# Varying a nanobody against crystal protein ET79

The target is crystal protein ET79 from Pseudomonas, possibly a single domain of it: MAARSVDVYFENYLNYSLSLKQDSLKLDHGIWDIYPPQKIVQADSGTPGKGHWKTESDGFATGTEGSCTYAFYDAAADQICYVNVHWDDPYAGSNEYDITTDSVNAKVSYSGGDGDNASVTFKIEPR

The starting binder is a nanobody: QVQLQESGGGLVQPGGSLRLSCTASESLSRLYSVGWYRQISGKERELVARIYGGGDSTDYSDSVKGRFTITRDNTKNTVYLQMNSLKRGDTAVYYCNAITLKRRTFQDIWGQGTQVTVSS

In silico complex, binder last:
Amino acid sequence: MAARSVDVYFENYLNYSLSLKQDSLKLDHGIWDIYPPQKIVQADSGTPGKGHWKTESDGFATGTEGSCTYAFYDAAADQICYVNVHWDDPYAGSNEYDITTDSVNAKVSYSGGDGDNASVTFKIEPR
Amino acid sequence: QVQLQESGGGLVQPGGSLRLSCTASESLSRLYSVGWYRQISGKERELVARIYGGGDSTDYSDSVKGRFTITRDNTKNTVYLQMNSLKRGDTAVYYCNAITLKRRTFQDIWGQGTQVTVSS
């Protein structure tokens, strides 16, 4: 059992699919146990498109920390927009999570994520 | 260290079929992608098909779309390439490839290669 792990769940409530920006995968600490999907599909009749990935600590006295970026075409803004996801489950200190987007028509949030073997859910929704 | 063991190559007539197998020494979910490249004699190694560890996403080269299908069996840590409607131009050494992220960089892991020969 790894000393630290993060299961990341992603819920996409937009009517746009999210595509993984391939050069965005970063893992500052730990190893990938499950890689992020190439695509998180758009919502269907109120059911969000879902993604799941997992990282874990690699060795003694270390945590896990990573980030990735998804892209979508925001038709209302006629622009390609990004959603950036960051997770950090350190060996010492509190877990930290961040999600941002440059889309004025979307809002982002997260919930959960406490503990050494954490589960966090990130969301993107229409504003 | 992840190891890849390939099998399934051989001699086949045009229009025939073969299935290649690639078994990884660890869980496929810990690999960014697993797939197949081929090297046609006198040419550079080229992507044939790839399946990603997260989700069910796949990529195919244009030259094989509709004829080749990549699938996986996570319980056997094995990726399959079903090759149908084979043509003489498919003759090549086929290499299993896995990509993993170790520390800061993506790294390729290669199998030994298996020969596929399409000839009458």

Numbering runs sequentially along each chain, without an antibody scheme. Every structure and binding effect here is computed rather than measured.

The site spans target residues 20 to 38, plus Glu56. In CDR1, the binder's Ser29 meets target Asp33 and Ile34, Arg30 forms salt bridges with Asp33 and Glu56, and Tyr32 touches Leu25, Tyr35 and Gln38. CDR2's Tyr52 and Ser57 rest against target Gln38, and CDR3's Leu101 against Trp32 and Tyr35. Each round mutates the reference, the best design so far.

## Round 1: Y52F, S57G, T100V

My read on Y52F, S57G and T100V: probably a large gain in affinity, so all are carried forward. Each removes a hydroxyl. Phe52 still lies against target Gln38, Gly57 gives up that contact, and Val100, like the threonine, only grazes target Tyr35. Shedding polar groups may make burial cheaper, but their contributions cannot be separated here.

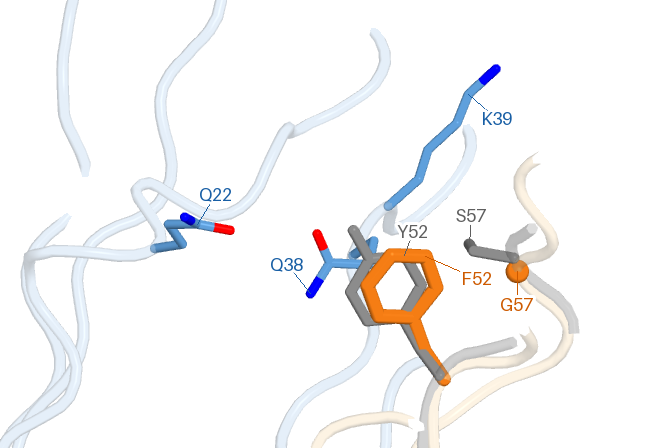
Y52F and S57G near target Gln22, Gln38 and Lys39, with old side chains gray, new ones orange and target residues blue. In every panel, a dashed line is a polar contact in that particular model; some don't hold up in repeat predictions, and the text doesn't count them.

## Round 2: R30M

With R30M included, the binder is predicted to fall far behind the reference. Arginine paired with target Asp33 and Glu56; with methionine, no reliable binding pose emerges. A nonpolar side chain may suit this acidic patch poorly.

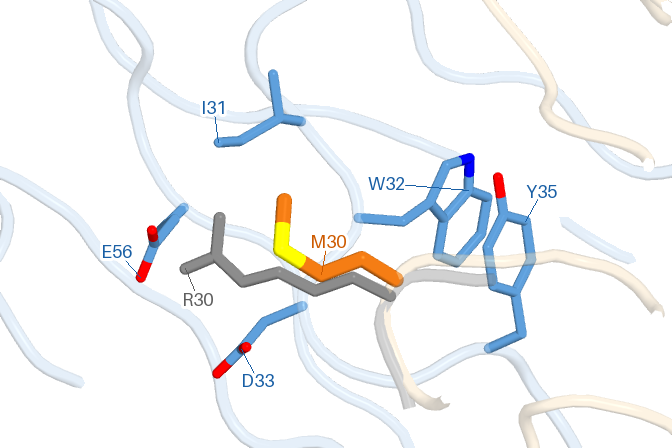
R30M near target Trp32, Asp33 and Glu56.

## Round 3: I99Q

The I99Q variant is a keeper, predicted to bind better. Neither side chain at this CDR3 position holds a steady target contact, but the binder's Tyr32 and Phe106 now pack against target Gln22. The effect seems indirect, perhaps through how the loop settles.

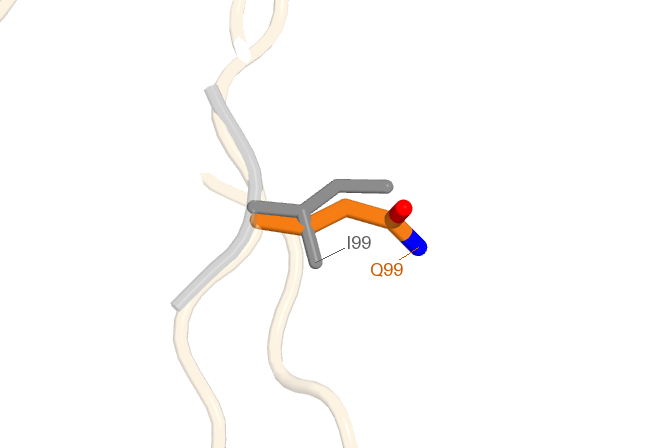
I99Q, with no target residue close enough to draw.

## Round 4: G54A, F106L

I read G54A with F106L as a probable loss in affinity. In CDR2, Ala54 and neighboring Asp56 gain contact with target Pro37. However, Leu106 loses the ring's contact with target Gln22, and the binder's Tyr32 loses its Gln22 packing and Gln38 hydrogen bond. The new contacts apparently do not compensate.

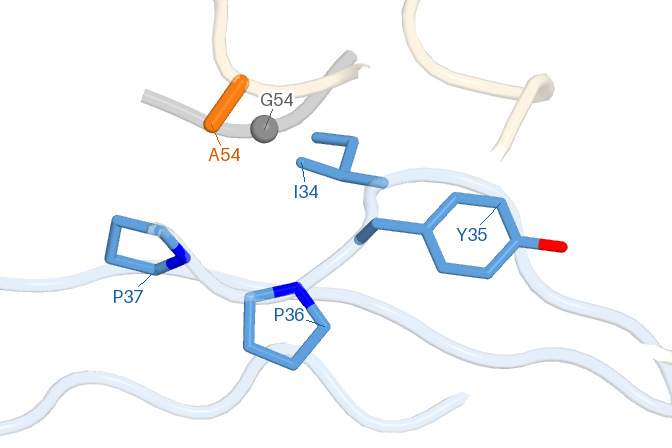
G54A beside target Ile34, Tyr35, Pro36 and Pro37.

## Round 5: L31I, G54F

As long as L31I and G54F are included, expect much weaker binding. The binder's Leu31 only brushed target Tyr35, and Gly54 skimmed Tyr35 through Gln38. The variant has no convincing pose. A bulky ring may not fit where glycine sat, though the branched isoleucine could also disturb CDR1.

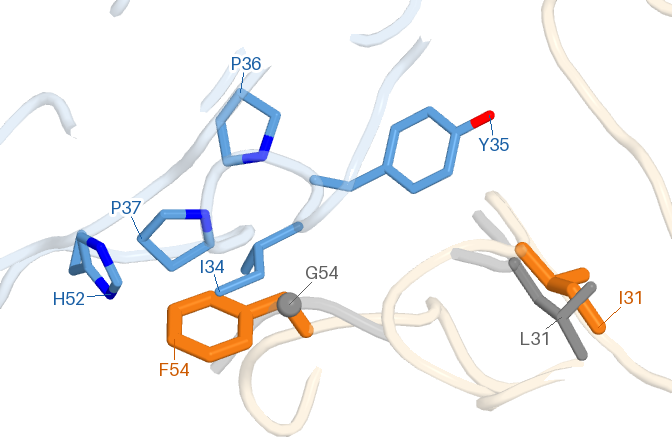
G54F and L31I near target Tyr35, Pro36, Pro37 and His52.

## Round 6: S29M, R103W, F106T

The S29M, R103W, F106T variant is dropped, with far weaker predicted binding. Met29 still touches target Ile34 but loses serine's hydrogen bonds to the Asp33 and Tyr35 backbone. Trp103 gains packing against target Leu27 and Asp28, while Thr106 and the binder's Tyr32 leave Gln22. Any of these changes could contribute.

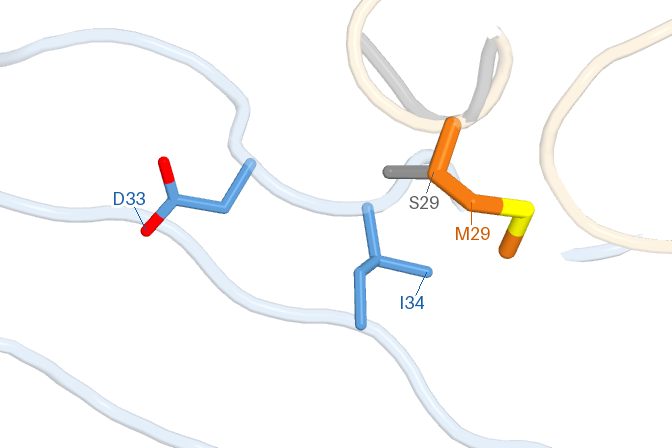
S29M beside target Asp33 and Ile34.

## Round 7: S29N, R30N, G54F

My read on S29N, R30N and G54F: probably a steep loss in affinity. They alter the binder's hydrogen-bonding serine, its salt-bridging arginine and the glycine beside target Pro37, and no dependable pose remains. G54F recurs from round 5 but is still not isolated.

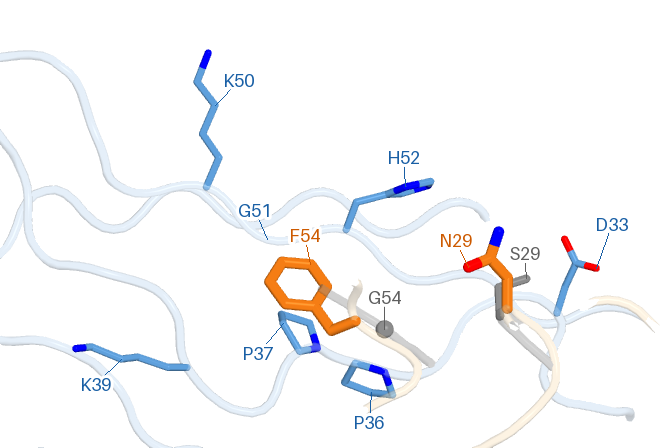
G54F and S29N laid onto the earlier design's pose, near target Asp33, Pro36 and Pro37.

## Round 8: G55N, F106L

With G55N and F106L, the binder is expected to trail the reference badly. Where glycine barely reached target Pro37, Asn55 packs against it and hydrogen-bonds to the Lys39 backbone. Yet Leu106 again misses target Gln22, and the binder's Ser29 loses its backbone bond to Tyr35. Extra CDR2 contact may come at the expense of CDR1.

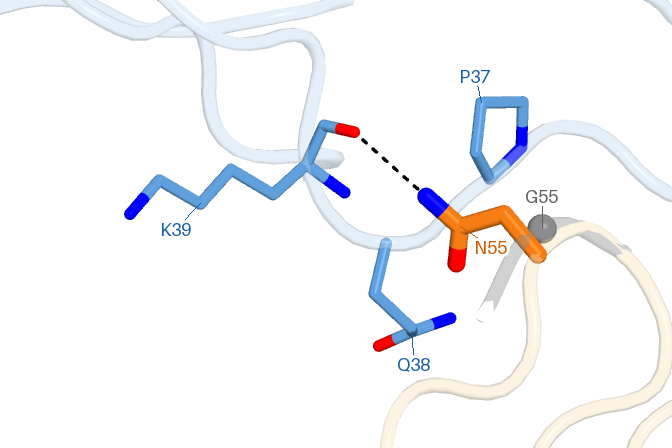
G55N beside target Pro37, Gln38 and Lys39.

## Round 9: F52Y

The F52Y variant is set aside, predicted to bind worse. Either ring packs against target Gln38, but restoring the hydroxyl costs the binder's Ser29 its bond to Tyr35 and Phe106 its contact with Gln22. This isolated reversal suggests Y52F supplied part of the gain in round 1.

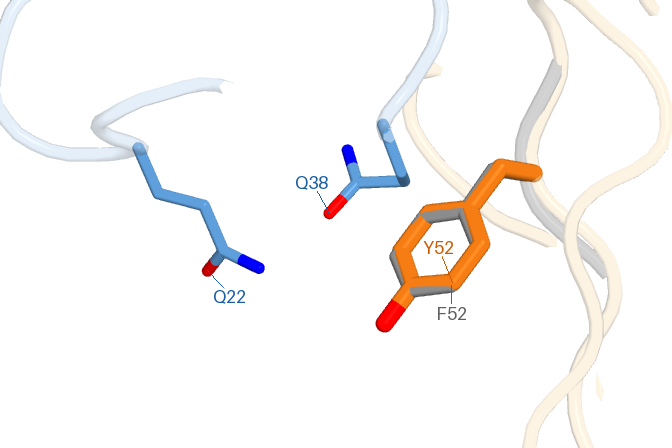
F52Y near target Gln22 and Gln38.

## Round 10: R103E

I read R103E as a probable large drop in affinity. In CDR3, Arg103 lightly touched target Leu25 through Asp28. Glutamate no longer reaches Asp28, and the binder's Phe106 loses target Gln22. Repulsion from Asp28 plausibly shifts the loop, and new contacts from the binder's Asp56 do not rescue it.

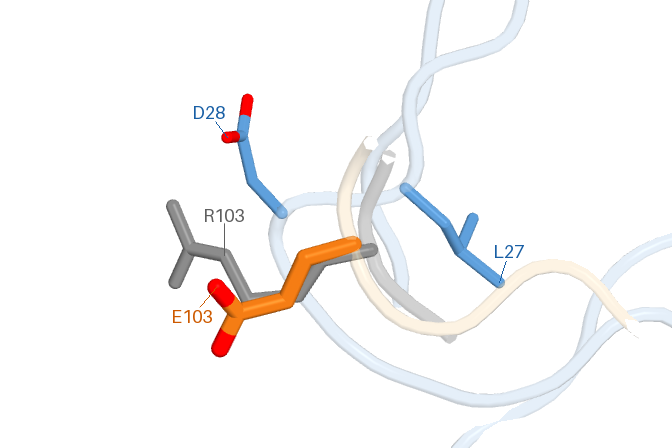
R103E near target Leu27 and Asp28.

## Round 11: R103K, F106W

With R103K and F106W, the binder is predicted to outbind the reference, and both are carried forward. Lys103 keeps a positive charge loosely near target Asp28. Trp106 retains target Gln22 and also reaches Leu25, although the binder's Leu101 stops packing against Tyr35. The broader ring is a plausible source of the gain, but neither mutation is tested alone.

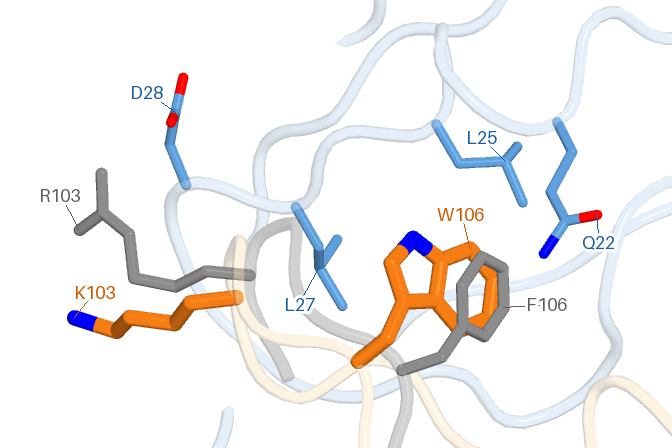
R103K and F106W near target Gln22, Leu25, Leu27 and Asp28.

## Round 12: S29Y, G54I, W106E

The S29Y, G54I, W106E variant is discarded, with much poorer computed binding and no trustworthy pose. Bulky residues replace the serine and glycine lying along target Asp33 to Gln38, and an acid replaces the ring on Gln22 and Leu25. Crowding and lost packing are both possible causes.

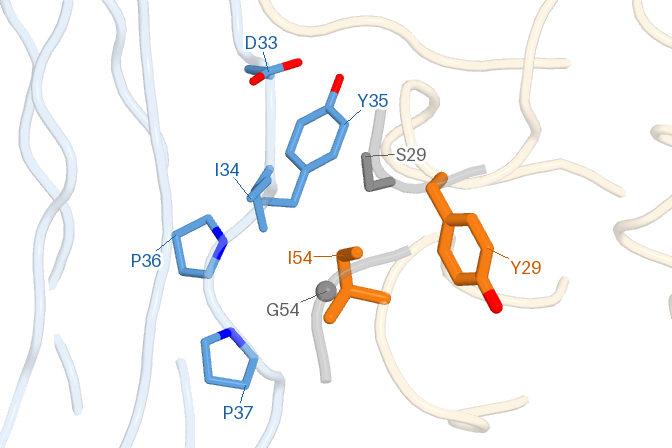
G54I and S29Y along target Asp33 through Pro37.

## Round 13: F52L

My read on F52L: probably a major loss in affinity. Leucine fails to keep phenylalanine's contact with target Gln38. The binder's Ser29 also loses its hold on Ile34 and Tyr35, and Trp106 on Gln22. Hydrophobicity alone seems insufficient here; a flat ring may better cover the glutamine.

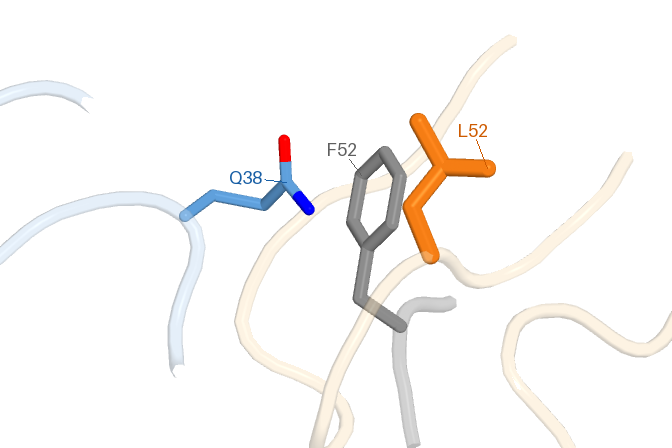
F52L beside target Gln38.

## Round 14: Y32S, V100P

As long as Y32S and V100P are included, the binder should fall well short of the reference, and modelling finds no reliable pose. Tyr32 hydrogen-bonded to target Gln22 and Gln38 and packed against Leu25 and Tyr35, a span too wide for serine. Proline, replacing a valine that grazed Tyr35, could also distort CDR3.

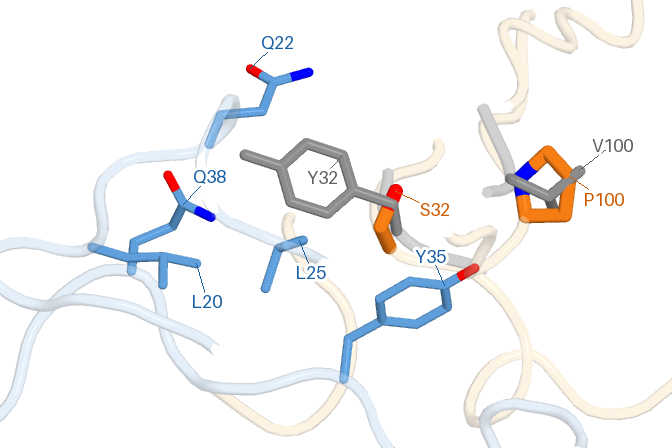
Y32S and V100P laid onto the earlier design's pose, near target Gln22, Leu25, Tyr35 and Gln38.

## Round 15: R30Q

The R30Q variant shows no real gain or loss in predicted binding, so arginine stays. Glutamine still packs against target Asp33 but forms no salt bridge with it or Glu56. Set beside R30M, this suggests that a long polar side chain matters more than the charge.

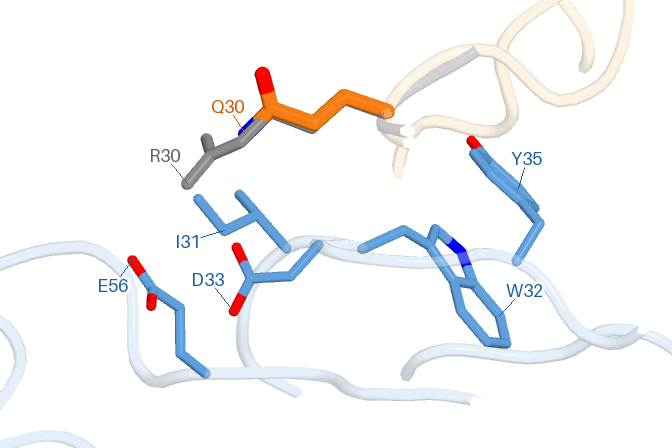
R30Q near target Trp32, Asp33 and Glu56.

## Round 16: Y32R

I read Y32R as probably a sharp loss in affinity. Arginine keeps the hydrogen bond to target Gln22 and contact with Tyr35, but loses Leu25 and Gln38, while the binder's Trp106 slips off Gln22. Tyrosine's combination of ring and hydroxyl seems hard to replace.

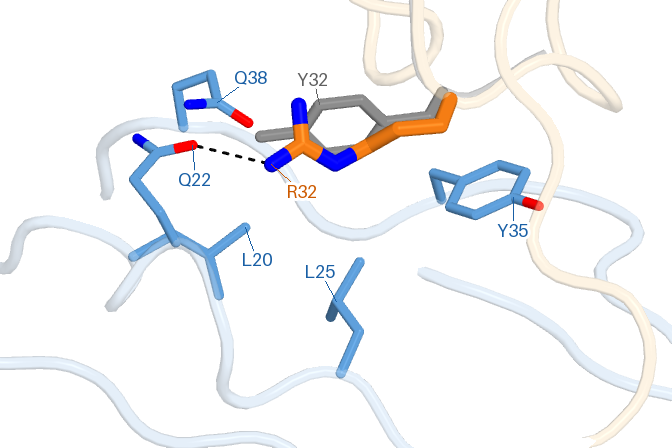
Y32R among target Gln22, Leu25, Tyr35 and Gln38.

## What the target wants

The best design comes from round 11. It carries Y52F, S57G, I99Q, T100V, R103K and F106W, has a confidently modelled interface, and is predicted to bind far better than the start.

Its sequence: QVQLQESGGGLVQPGGSLRLSCTASESLSRLYSVGWYRQISGKERELVARIFGGGDGTDYSDSVKGRFTITRDNTKNTVYLQMNSLKRGDTAVYYCNAQVLKKRTWQDIWGQGTQVTVSS

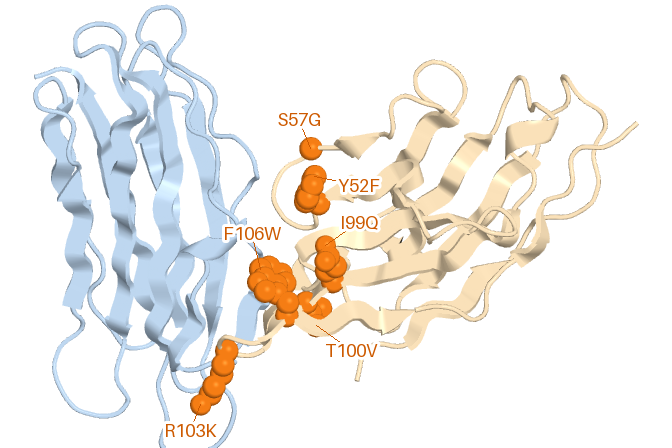
The final complex, with the target pale blue, the binder pale orange and side chains that differ from the start as orange spheres.

The predictions favor aromatic binder residues around target Gln22, Leu25 and Gln38: tyrosine at 32, phenylalanine at 52 and a large ring at 106. The binder's Ser29 and Leu101 hydrogen-bond to the backbone of target Tyr35, and Ser29 also to that of Asp33. Position 30 appears to need a long polar side chain, arginine or glutamine. Near target Asp28, the favored design has Lys103 and a salt-bridging Arg104, while Gln99 seems to help indirectly.

In the binder, the predictions argue against methionine at 30, arginine at 32, leucine or tyrosine at 52, and glutamate at 103. Enlarging Ser29, Gly54 or Gly55, or removing the ring at 106, also fares poorly, though only combinations test these. Added contact around target Pro37 and Gln38 repeatedly accompanies weaker predicted binding, so a new contact is best weighed against what is lost elsewhere.